# Fitting a minibinder to the exposed loops of Protein yippee-like

This site on Protein yippee-like poses a mixed chemical problem. Its loops expose backbone groups that need hydrogen-bond partners, while its aliphatic and aromatic side chains lie among arginines and lysines. A binder has to cover the greasy patches and also compensate the polar groups for the water it displaces.

Target sequence: MEDLVGPRLYSCFNCRNHVSLHDDIISKAFQGRNGRAFLFSHAMNISVGPKEDRHLITGLHTVADIYCGDCREVLGWKYVRAYEASQKYKEGKFIFEKAKIVKENW

Starting minibinder, 71 residues: PPPPAERAAQRRLVREAMALFRRLEARGFDLMDMTYIEPDDDGYEVIYNIDGRPMTAAQLRAFNAKLRRLL

Folding the sequences together gives this model.
Amino acid sequence: MEDLVGPRLYSCFNCRNHVSLHDDIISKAFQGRNGRAFLFSHAMNISVGPKEDRHLITGLHTVADIYCGDCREVLGWKYVRAYEASQKYKEGKFIFEKAKIVKENW
Amino acid sequence: PPPPAERAAQRRLVREAMALFRRLEARGFDLMDMTYIEPDDDGYEVIYNIDGRPMTAAQLRAFNAKLRRLL
Repeated sequence: MEDLVGPRLYSCFNCRNHVSLHDDIISKAFQGRNGRAFLFSHAMNISVGPKEDRHLITGLHTVADIYCGDCREVLGWKYVRAYEASQKYKEGKFIFEKAKIVKENW
Repeated sequence: PPPPAERAAQRRLVREAMALFRRLEARGFDLMDMTYIEPDDDGYEVIYNIDGRPMTAAQLRAFNAKLRRLL
């Protein structure tokens, strides 16, 4: 098995730093602050901001904004903790807002 | 695509959900999270499941019941 082309990437909209892989998408059916958002199992080249508790429609969550590691733009958030059992699958996972990422190497 | 009766039910139930969202937002709920909403080709709002498929009428009834319990 040899890929002739590297993985399909998403990059920071502002500085093109690589932040996630297309293959790591769990769901595209999320709502962010600035429109559609995608849930990812992994993120790279980001920093995690302060934790904040939020009452979401799906219940109480602890979340933290995530920032591009290079340019420091806010790109989405991390689910740090989900208090409802049905929402536990989100723990440790990352939201990238569609407007904050661009396709690269597609 | 769903039958016409199912589509009509979905559209009615989505309108109810949108009204419930406005009330919840007014009470301080954050509407970010899993439920994605986008209009279809005819301009009717559609609420999607996490799997990327439109919610069925049955799913919307259960969803709206959960929203009402939060009010």

All structures and outcomes here are computational predictions, not experimental measurements. Each design is made from, and compared with, the best one so far, which I call the reference. Changes are always in the binder, and their effects on binding are computed from modeled structures.

## Asp33Ser/Thr35Val/Leu70Gly

Binder Asp33 sits in a loop, where it hydrogen-bonds to target Thr58 and Tyr79, forms a salt bridge with Lys90, rests on Leu56 and pairs backbones with Gln31. Binder Thr35 grazes target Ala29 and Gln31, and Leu70, in the binder's second helix, leans on target Ile57. With these changes, the models suggest, the binder may well bind less avidly.

No reliable pose emerges. A shorter side chain at 33 and a missing one at 70 could both cost contacts, but their effects cannot be separated.

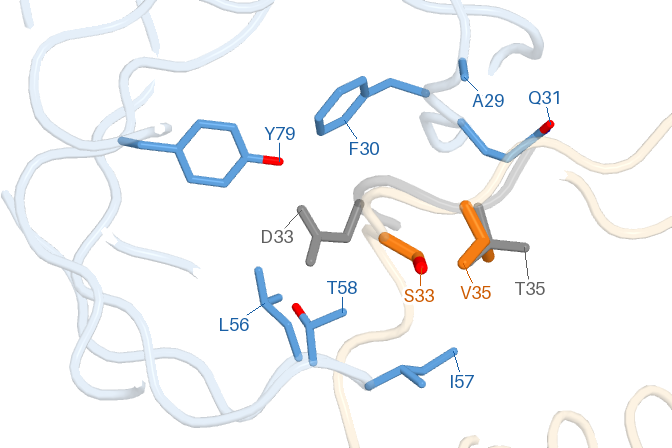
Asp33Ser and Thr35Val near target Gln31, Thr58 and Tyr79, with old side chains gray, new ones orange and target residues blue. Dashes in these pictures mark polar contacts in a single prediction; a bond that most other predictions lack is treated as absent in the text.

## Met32Ser/Asp33Asn/Glu38Ala

Next to Asp33, binder Met32 lies against target Arg33, Arg54, Leu56 and Trp77. Glu38, on the binder's first strand, only brushes target Arg36. With all three replacements in place, predicted binding falls.

The binder cannot be placed with confidence. Removing the methionine's packing or the charge facing target Lys90 could account for the result.

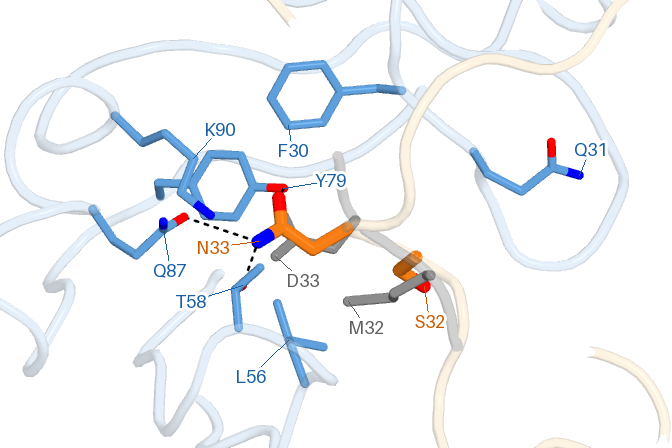
Asp33Asn and Met32Ser with target Leu56, Thr58, Tyr79 and Lys90.

## Ile50Phe

Binder Ile50, in another loop, touches target Ser27 and Phe30, and its backbone hydrogen-bonds to Ser27. The binder with Ile50Phe is predicted to be a comparable hit to the reference, so the change is not kept.

The ring still meets target Phe30 but loses Ser27, while binder Asp30 gains a salt bridge to target Arg33. These shifts may roughly cancel.

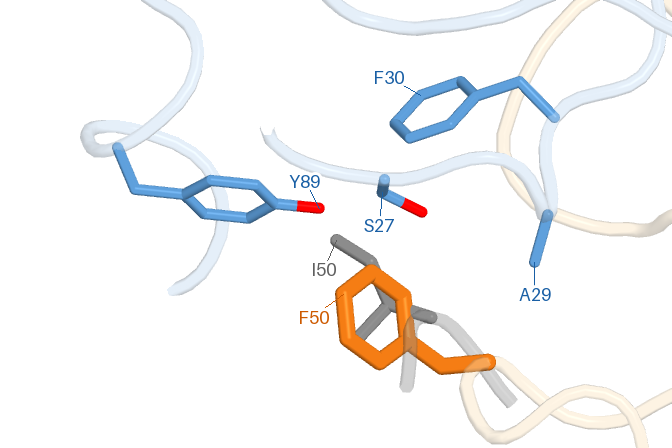
Ile50Phe beside target Ser27, Phe30 and Tyr89.

## Asp33Glu

This change lengthens by one methylene the side chain that meets target Thr58, Tyr79 and Lys90. Once it is made, binding is expected to decrease relative to the reference.

There is no trustworthy pose to inspect. Since the charge is preserved, I infer that the exact reach of the carboxylate matters.

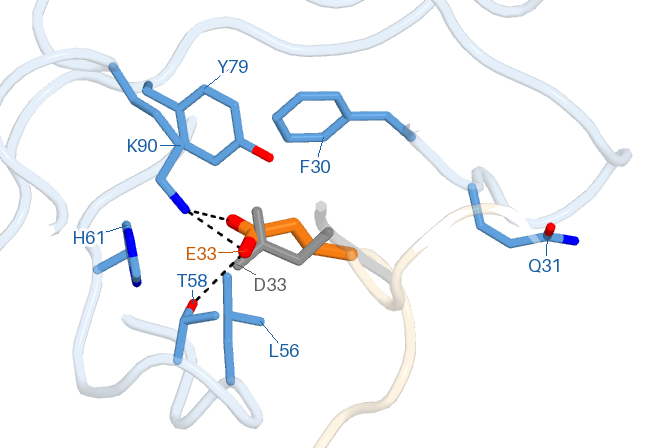
Asp33Glu among target Thr58, Tyr79 and Lys90.

## Phe21Tyr/Leu31Glu/Gly52Ala

Phe21, in the binder's first helix, has no persistent target contact. In the binder's loops, Leu31 rests on target Ile57 and Gly52 skims target Ala29. With these changes, the modeled binder may well bind less avidly.

Its placement is uncertain. A carboxylate against the hydrocarbon of target Ile57 is my main suspect, although that change is not isolated.

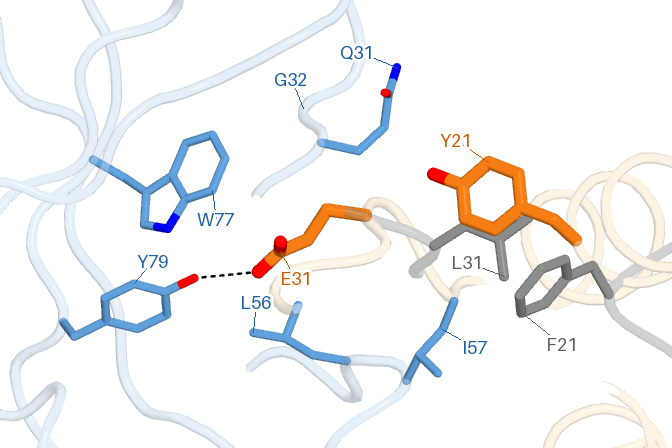
Leu31Glu and Phe21Tyr with target Leu56, Ile57 and Trp77.

## Gly52Asp

Binder Gly52, with only its glancing contact to target Ala29, now receives an acidic side chain. With Gly52Asp in place, predicted binding rises, and this design becomes the reference.

Asp52 forms a salt bridge with target Arg36, the likeliest source of the gain. The neighborhood also adjusts: backbone pairing with target Ala29 passes from binder Tyr36 to Thr35, binder Asp33 gains a hydrogen bond to the backbone of target Thr58, and binder Ile50 lets go of target Ser27.

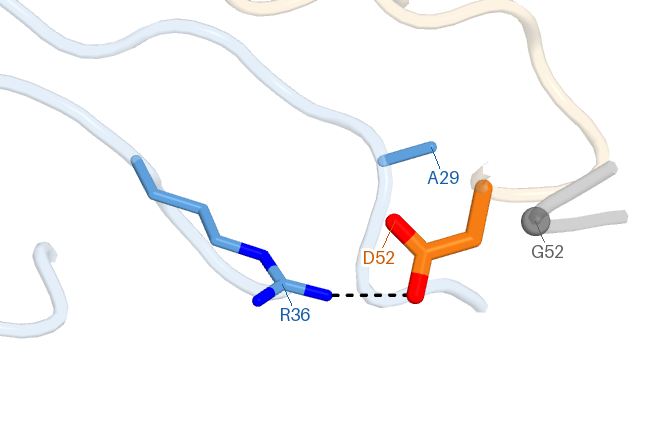
Gly52Asp beside target Ala29 and Arg36.

## Leu67Met

Leu67, in the binder's second helix, is one of the leucines gathered around target Ile57. The binder with Leu67Met is a weaker predicted hit than the reference.

The complex is too uncertain to read. Both residues are hydrophobic, so perhaps branched leucine fits the cluster better than flexible methionine.

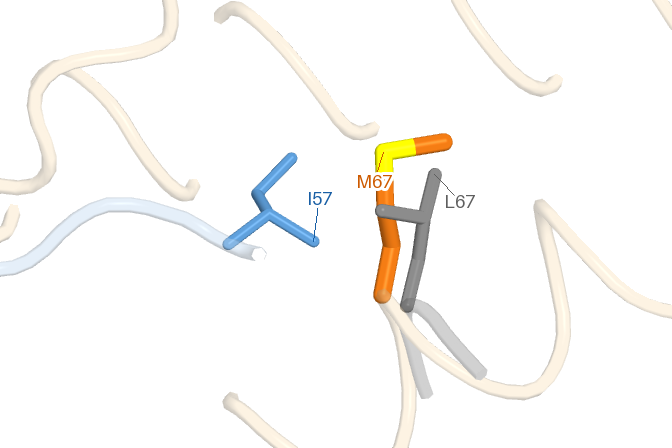
Leu67Met next to target Ile57.

## Met32Ser/Tyr36Trp/Leu70Phe

In the reference, binder Met32 touches target Arg33 and Trp77, the binder's loop residue Tyr36 lies across target Ala29, Gln31 and Arg36, and binder Leu70 meets target Ile57. For this variant, binding is expected to decrease.

No dependable pose results. One packing side chain shrinks while two grow, and any of them could spoil the fit.

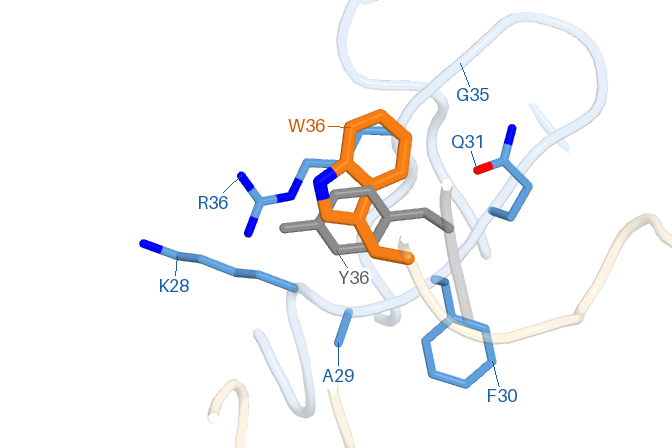
Tyr36Trp near target Ala29, Gln31 and Arg36.

## Asp41Glu

Binder Asp41 occupies a loop with no lasting target contact. With Asp41Glu, the binder may well bind just as before, by prediction, and the reference stands.

The glutamate finds no steady partner either, so a conservative swap here probably has little to disturb.

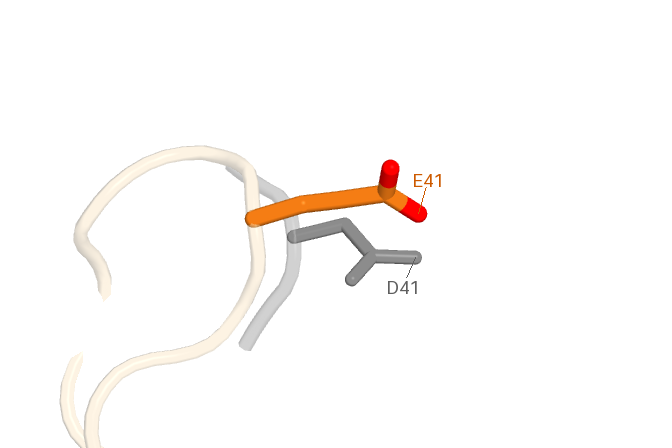
Asp41Glu, with no target residue close enough to draw.

## Pro3Ser/Phe29Tyr/Met34Val

All three lie in binder loops. Pro3 makes no stable target contact, Phe29 rests on target His55, and Met34 touches target Phe30 and Thr58. With these changes in place, computed binding rises, and all are carried forward.

Ser3 remains free of the target, Tyr29 keeps target His55, and Val34 keeps target Phe30 while giving up Thr58. These contacts do not explain the gain.

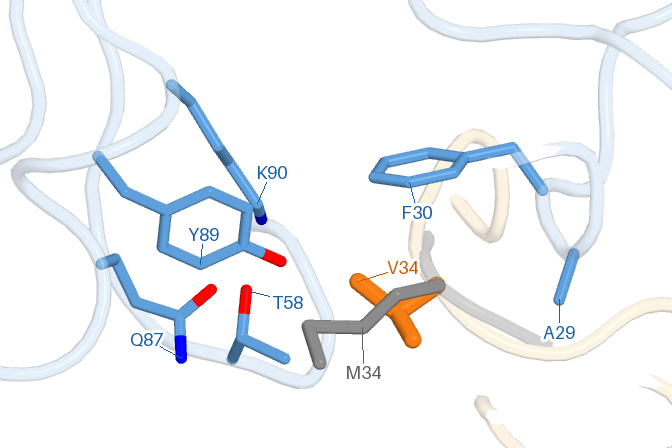
Met34Val with target Phe30, Thr58 and Tyr89.

## Asp33Thr/Tyr36Phe/Leu70Arg

Binder Asp33 bonds to target Thr58 and Lys90, binder Tyr36 covers target Ala29, Gln31 and Arg36, and binder Leu70 touches target Ile57. This variant is predicted to be a far weaker hit than the reference.

It has no well-defined pose. Losing the carboxylate and bringing a charge into the leucine cluster are both plausible causes, and the missing tyrosine hydroxyl cannot be judged separately.

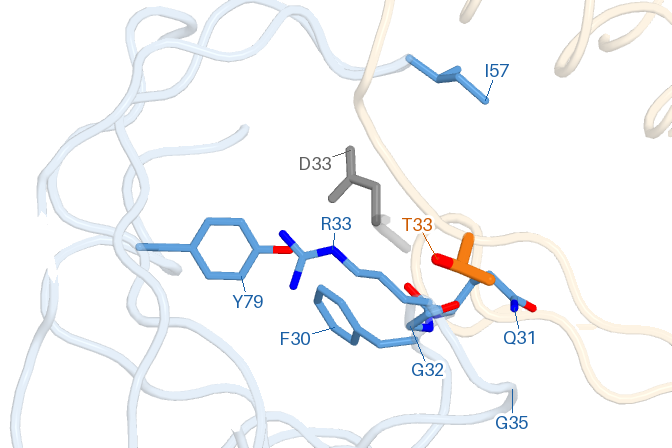
Asp33Thr, laid onto the earlier design's pose, near target Gln31, Ile57 and Tyr79.

## Thr35His/Tyr36Ile/Asn49Ser

Binder Thr35 pairs its backbone with target Ala29 and Gln31, and binder Tyr36 packs against both and against target Arg36. Asn49, in a binder loop, just reaches Ala29. Once all three are replaced, binding is expected to decrease sharply.

His35 and Ile36 retain only glancing contacts, Ser49 stays marginal, and binder Ile37 loses its backbone hydrogen bond to target Gln31. New contacts appear, including a salt bridge from binder Glu38 to target Arg36, but they apparently cannot offset the loosening of this stretch of backbone.

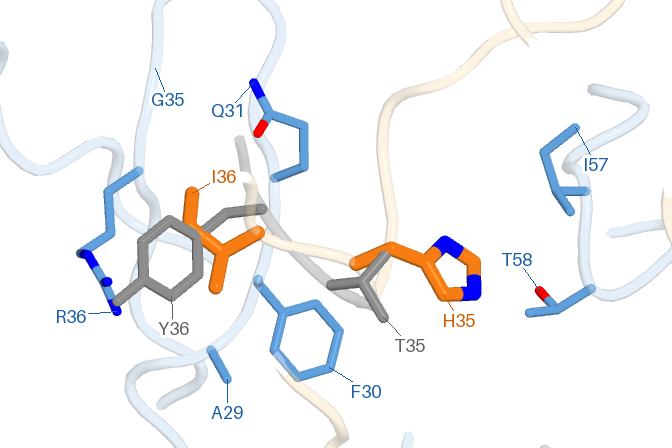
Tyr36Ile and Thr35His along target Ala29, Phe30, Gln31 and Arg36.

## Asp33Phe

An aromatic ring replaces the binder carboxylate that engages target Thr58 and Lys90. With Asp33Phe, the modeled binder may well bind far less avidly.

No convincing pose is found. Phenylalanine can supply neither the side-chain hydrogen bonds nor the salt bridge, and its bulk probably crowds this polar spot.

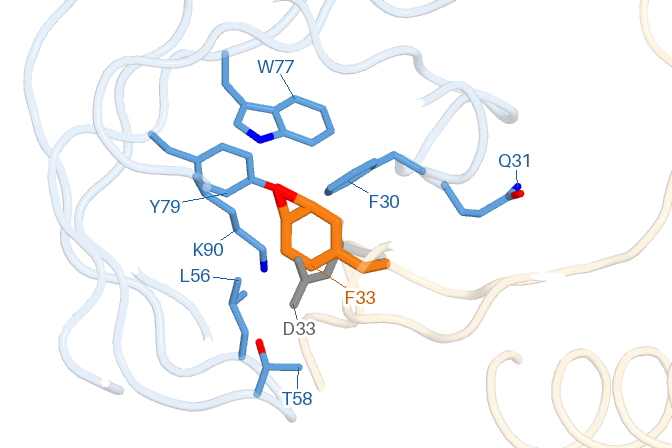
Asp33Phe among target Leu56, Thr58, Tyr79 and Lys90.

## Tyr36Ser/Ile37Val/Leu67Ile

Binder Tyr36 lies on target Ala29, Gln31 and Arg36. Ile37, in the binder's first strand, hydrogen-bonds through its backbone to Gln31, and binder Leu67 meets target Ile57. With these changes in place, predicted binding falls steeply.

The pose is unresolved, leaving the cause open. Altered packing at 67 would agree with the Leu67Met result, but the other changes may contribute.

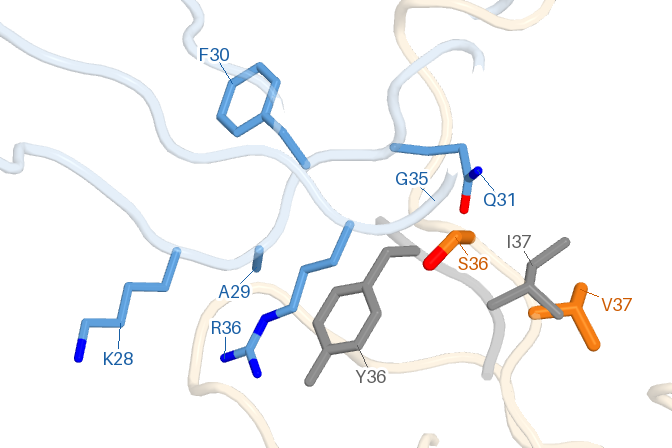
Tyr36Ser and Ile37Val, laid onto the earlier design's pose, near target Ala29, Gln31 and Arg36.

## Met32Thr/Tyr36Ala/Ile50Phe

Binder Met32 contacts target Arg33 and Trp77, binder Tyr36 covers target Ala29, Gln31 and Arg36, and binder Ile50 now only grazes Ala29. The binder with these changes is a stronger predicted hit and becomes the reference.

Thr32 keeps methionine's partners and adds target Gly32. Ala36 pairs backbones with target Ala29 and touches Phe30 and Arg36. Phe50 settles against target Ile26, Ser27, Phe30 and Tyr89, with a backbone hydrogen bond to Ser27. Binder Tyr29 also reaches target Ile57, and binder Glu38 forms a salt bridge with target Arg36.

Ile50Phe alone is about neutral in the starting design, so its value may depend on context. Perhaps trimming residue 36 makes room for the ring, though no single change can claim the credit.

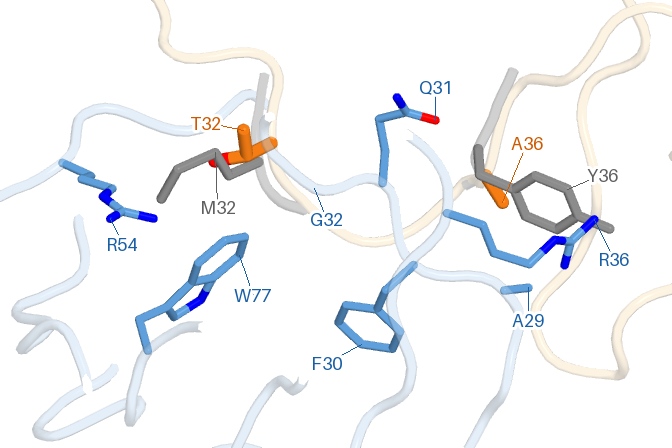
Met32Thr and Tyr36Ala with target Ala29, Phe30, Gly32, Arg36 and Trp77.

## Ala8Arg/Arg22Ala/Arg53Thr

Ala8 and Arg22 belong to the binder's first helix and Arg53 to a loop, and none consistently touches the target. For this variant, binding is expected to increase relative to the reference, which it replaces.

The new residues make no steady contacts either, so contacts offer no explanation. Slightly less positive charge on a binder facing a basic site is one possibility.

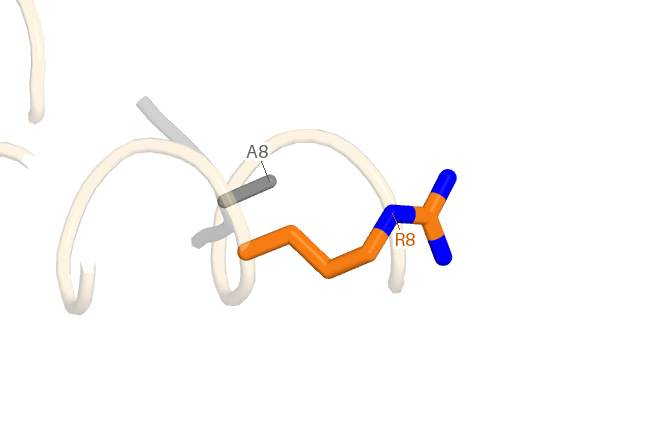
Ala8Arg, with no target residue near enough to show.

## Thr32Ala

Binder Thr32 sits against target Gly32, Arg33 and Trp77. With Thr32Ala, the prediction is that the binder may well bind much less avidly.

Alanine retains only Trp77, and binder Val34 shifts from target Ile57 to Gln31. The smaller side chain probably leaves the spot underfilled and lets the loop rearrange.

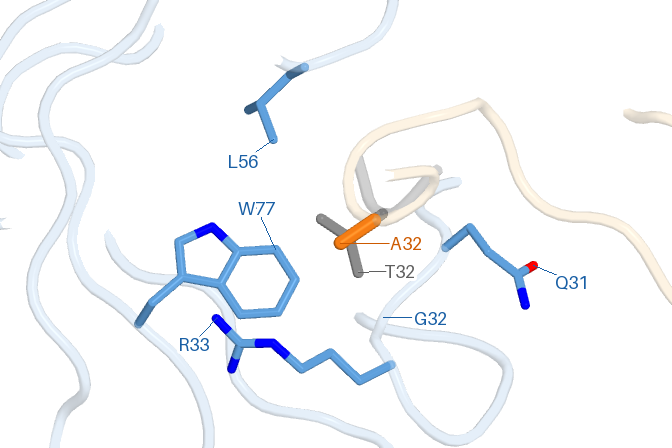
Thr32Ala beside target Gly32, Arg33 and Trp77.

## Leu31Tyr/Asp33Asn/Ala36Pro

Binder Leu31 touches target Ile57, binder Asp33 bonds to target Thr58, Tyr79 and Lys90, and binder Ala36 pairs backbones with target Ala29. With these replacements in place, computed binding falls a long way.

No credible pose is available, but the chemistry suggests reasons. Proline has no amide hydrogen to donate, asparagine cannot form the salt bridge, and tyrosine may overfill the leucine cluster.

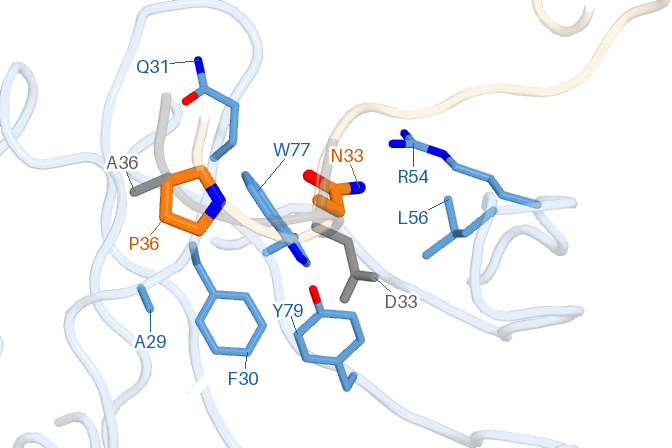
Asp33Asn and Ala36Pro with target Ala29, Gln31 and Tyr79.

## Thr32Ile

Isoleucine keeps the branching of binder Thr32, which touches target Gly32, Arg33 and Trp77, but swaps its hydroxyl for an ethyl group. The binder with Thr32Ile is a far weaker predicted hit than the reference.

Ile32 keeps target Arg33 and Trp77 but trades Gly32 for Leu56, and binder Val34 again moves from target Ile57 to Gln31. Alanine also loses Gly32, which suggests that threonine's size and polarity together seat this loop.

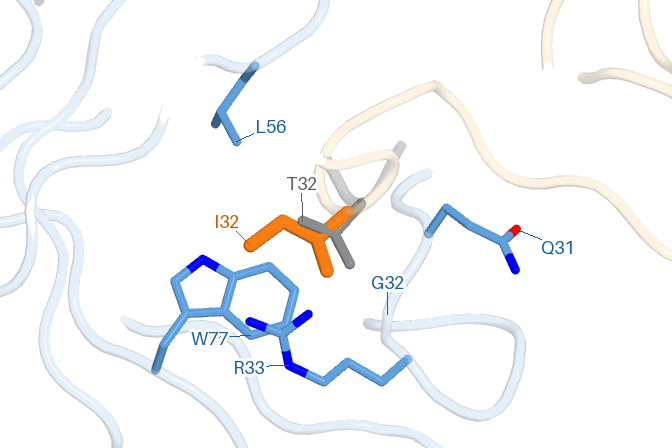
Thr32Ile beside target Gly32, Arg33, Leu56 and Trp77.

## The resulting binder and what the target wants

The best design overall is the reference established by Ala8Arg/Arg22Ala/Arg53Thr, which also carries Gly52Asp, Pro3Ser/Phe29Tyr/Met34Val and Met32Thr/Tyr36Ala/Ile50Phe. It is predicted to bind far better than the start, and its interface is modeled with confidence.

Final sequence: PPSPAERRAQRRLVREAMALFARLEARGYDLTDVTAIEPDDDGYEVIYNFDDTPMTAAQLRAFNAKLRRLL

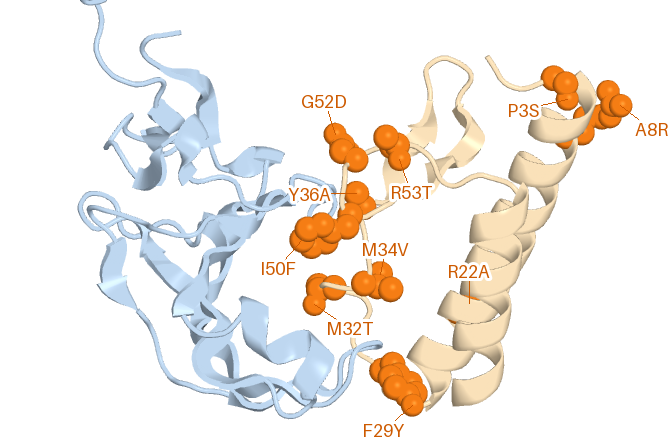
The whole final complex, with the target pale blue, the binder pale orange and side chains that differ from the start as orange spheres.

The predictions favor a binder whose residues 29 to 38 lie closely along the target, pairing backbones with target His55, Gln31 and Ala29. Within that stretch, they favor aspartate at 33 for target Thr58, Tyr79 and Lys90, and threonine at 32 against target Gly32, Arg33 and Trp77. Alanine at 36 with phenylalanine at 50 appears to suit the surface around target Phe30, although that evidence comes from combined changes.

Around this core, the favored binder encloses target Ile57 with Leu24, Tyr29, Leu31, Val34 and Leu70, and keeps leucine at 67. Its acids meet the basic rim: binder Asp30 pairs with target Arg54, binder Glu38 with target Arg36 and Lys98, and binder Asp52 with target Arg36.

The predictions argue against replacing binder Asp33, even with glutamate, and against alanine or isoleucine at 32. More tentatively, they disfavor charges beside target Ile57 and changes at binder positions 35 to 37 that disturb the backbone hydrogen bonds.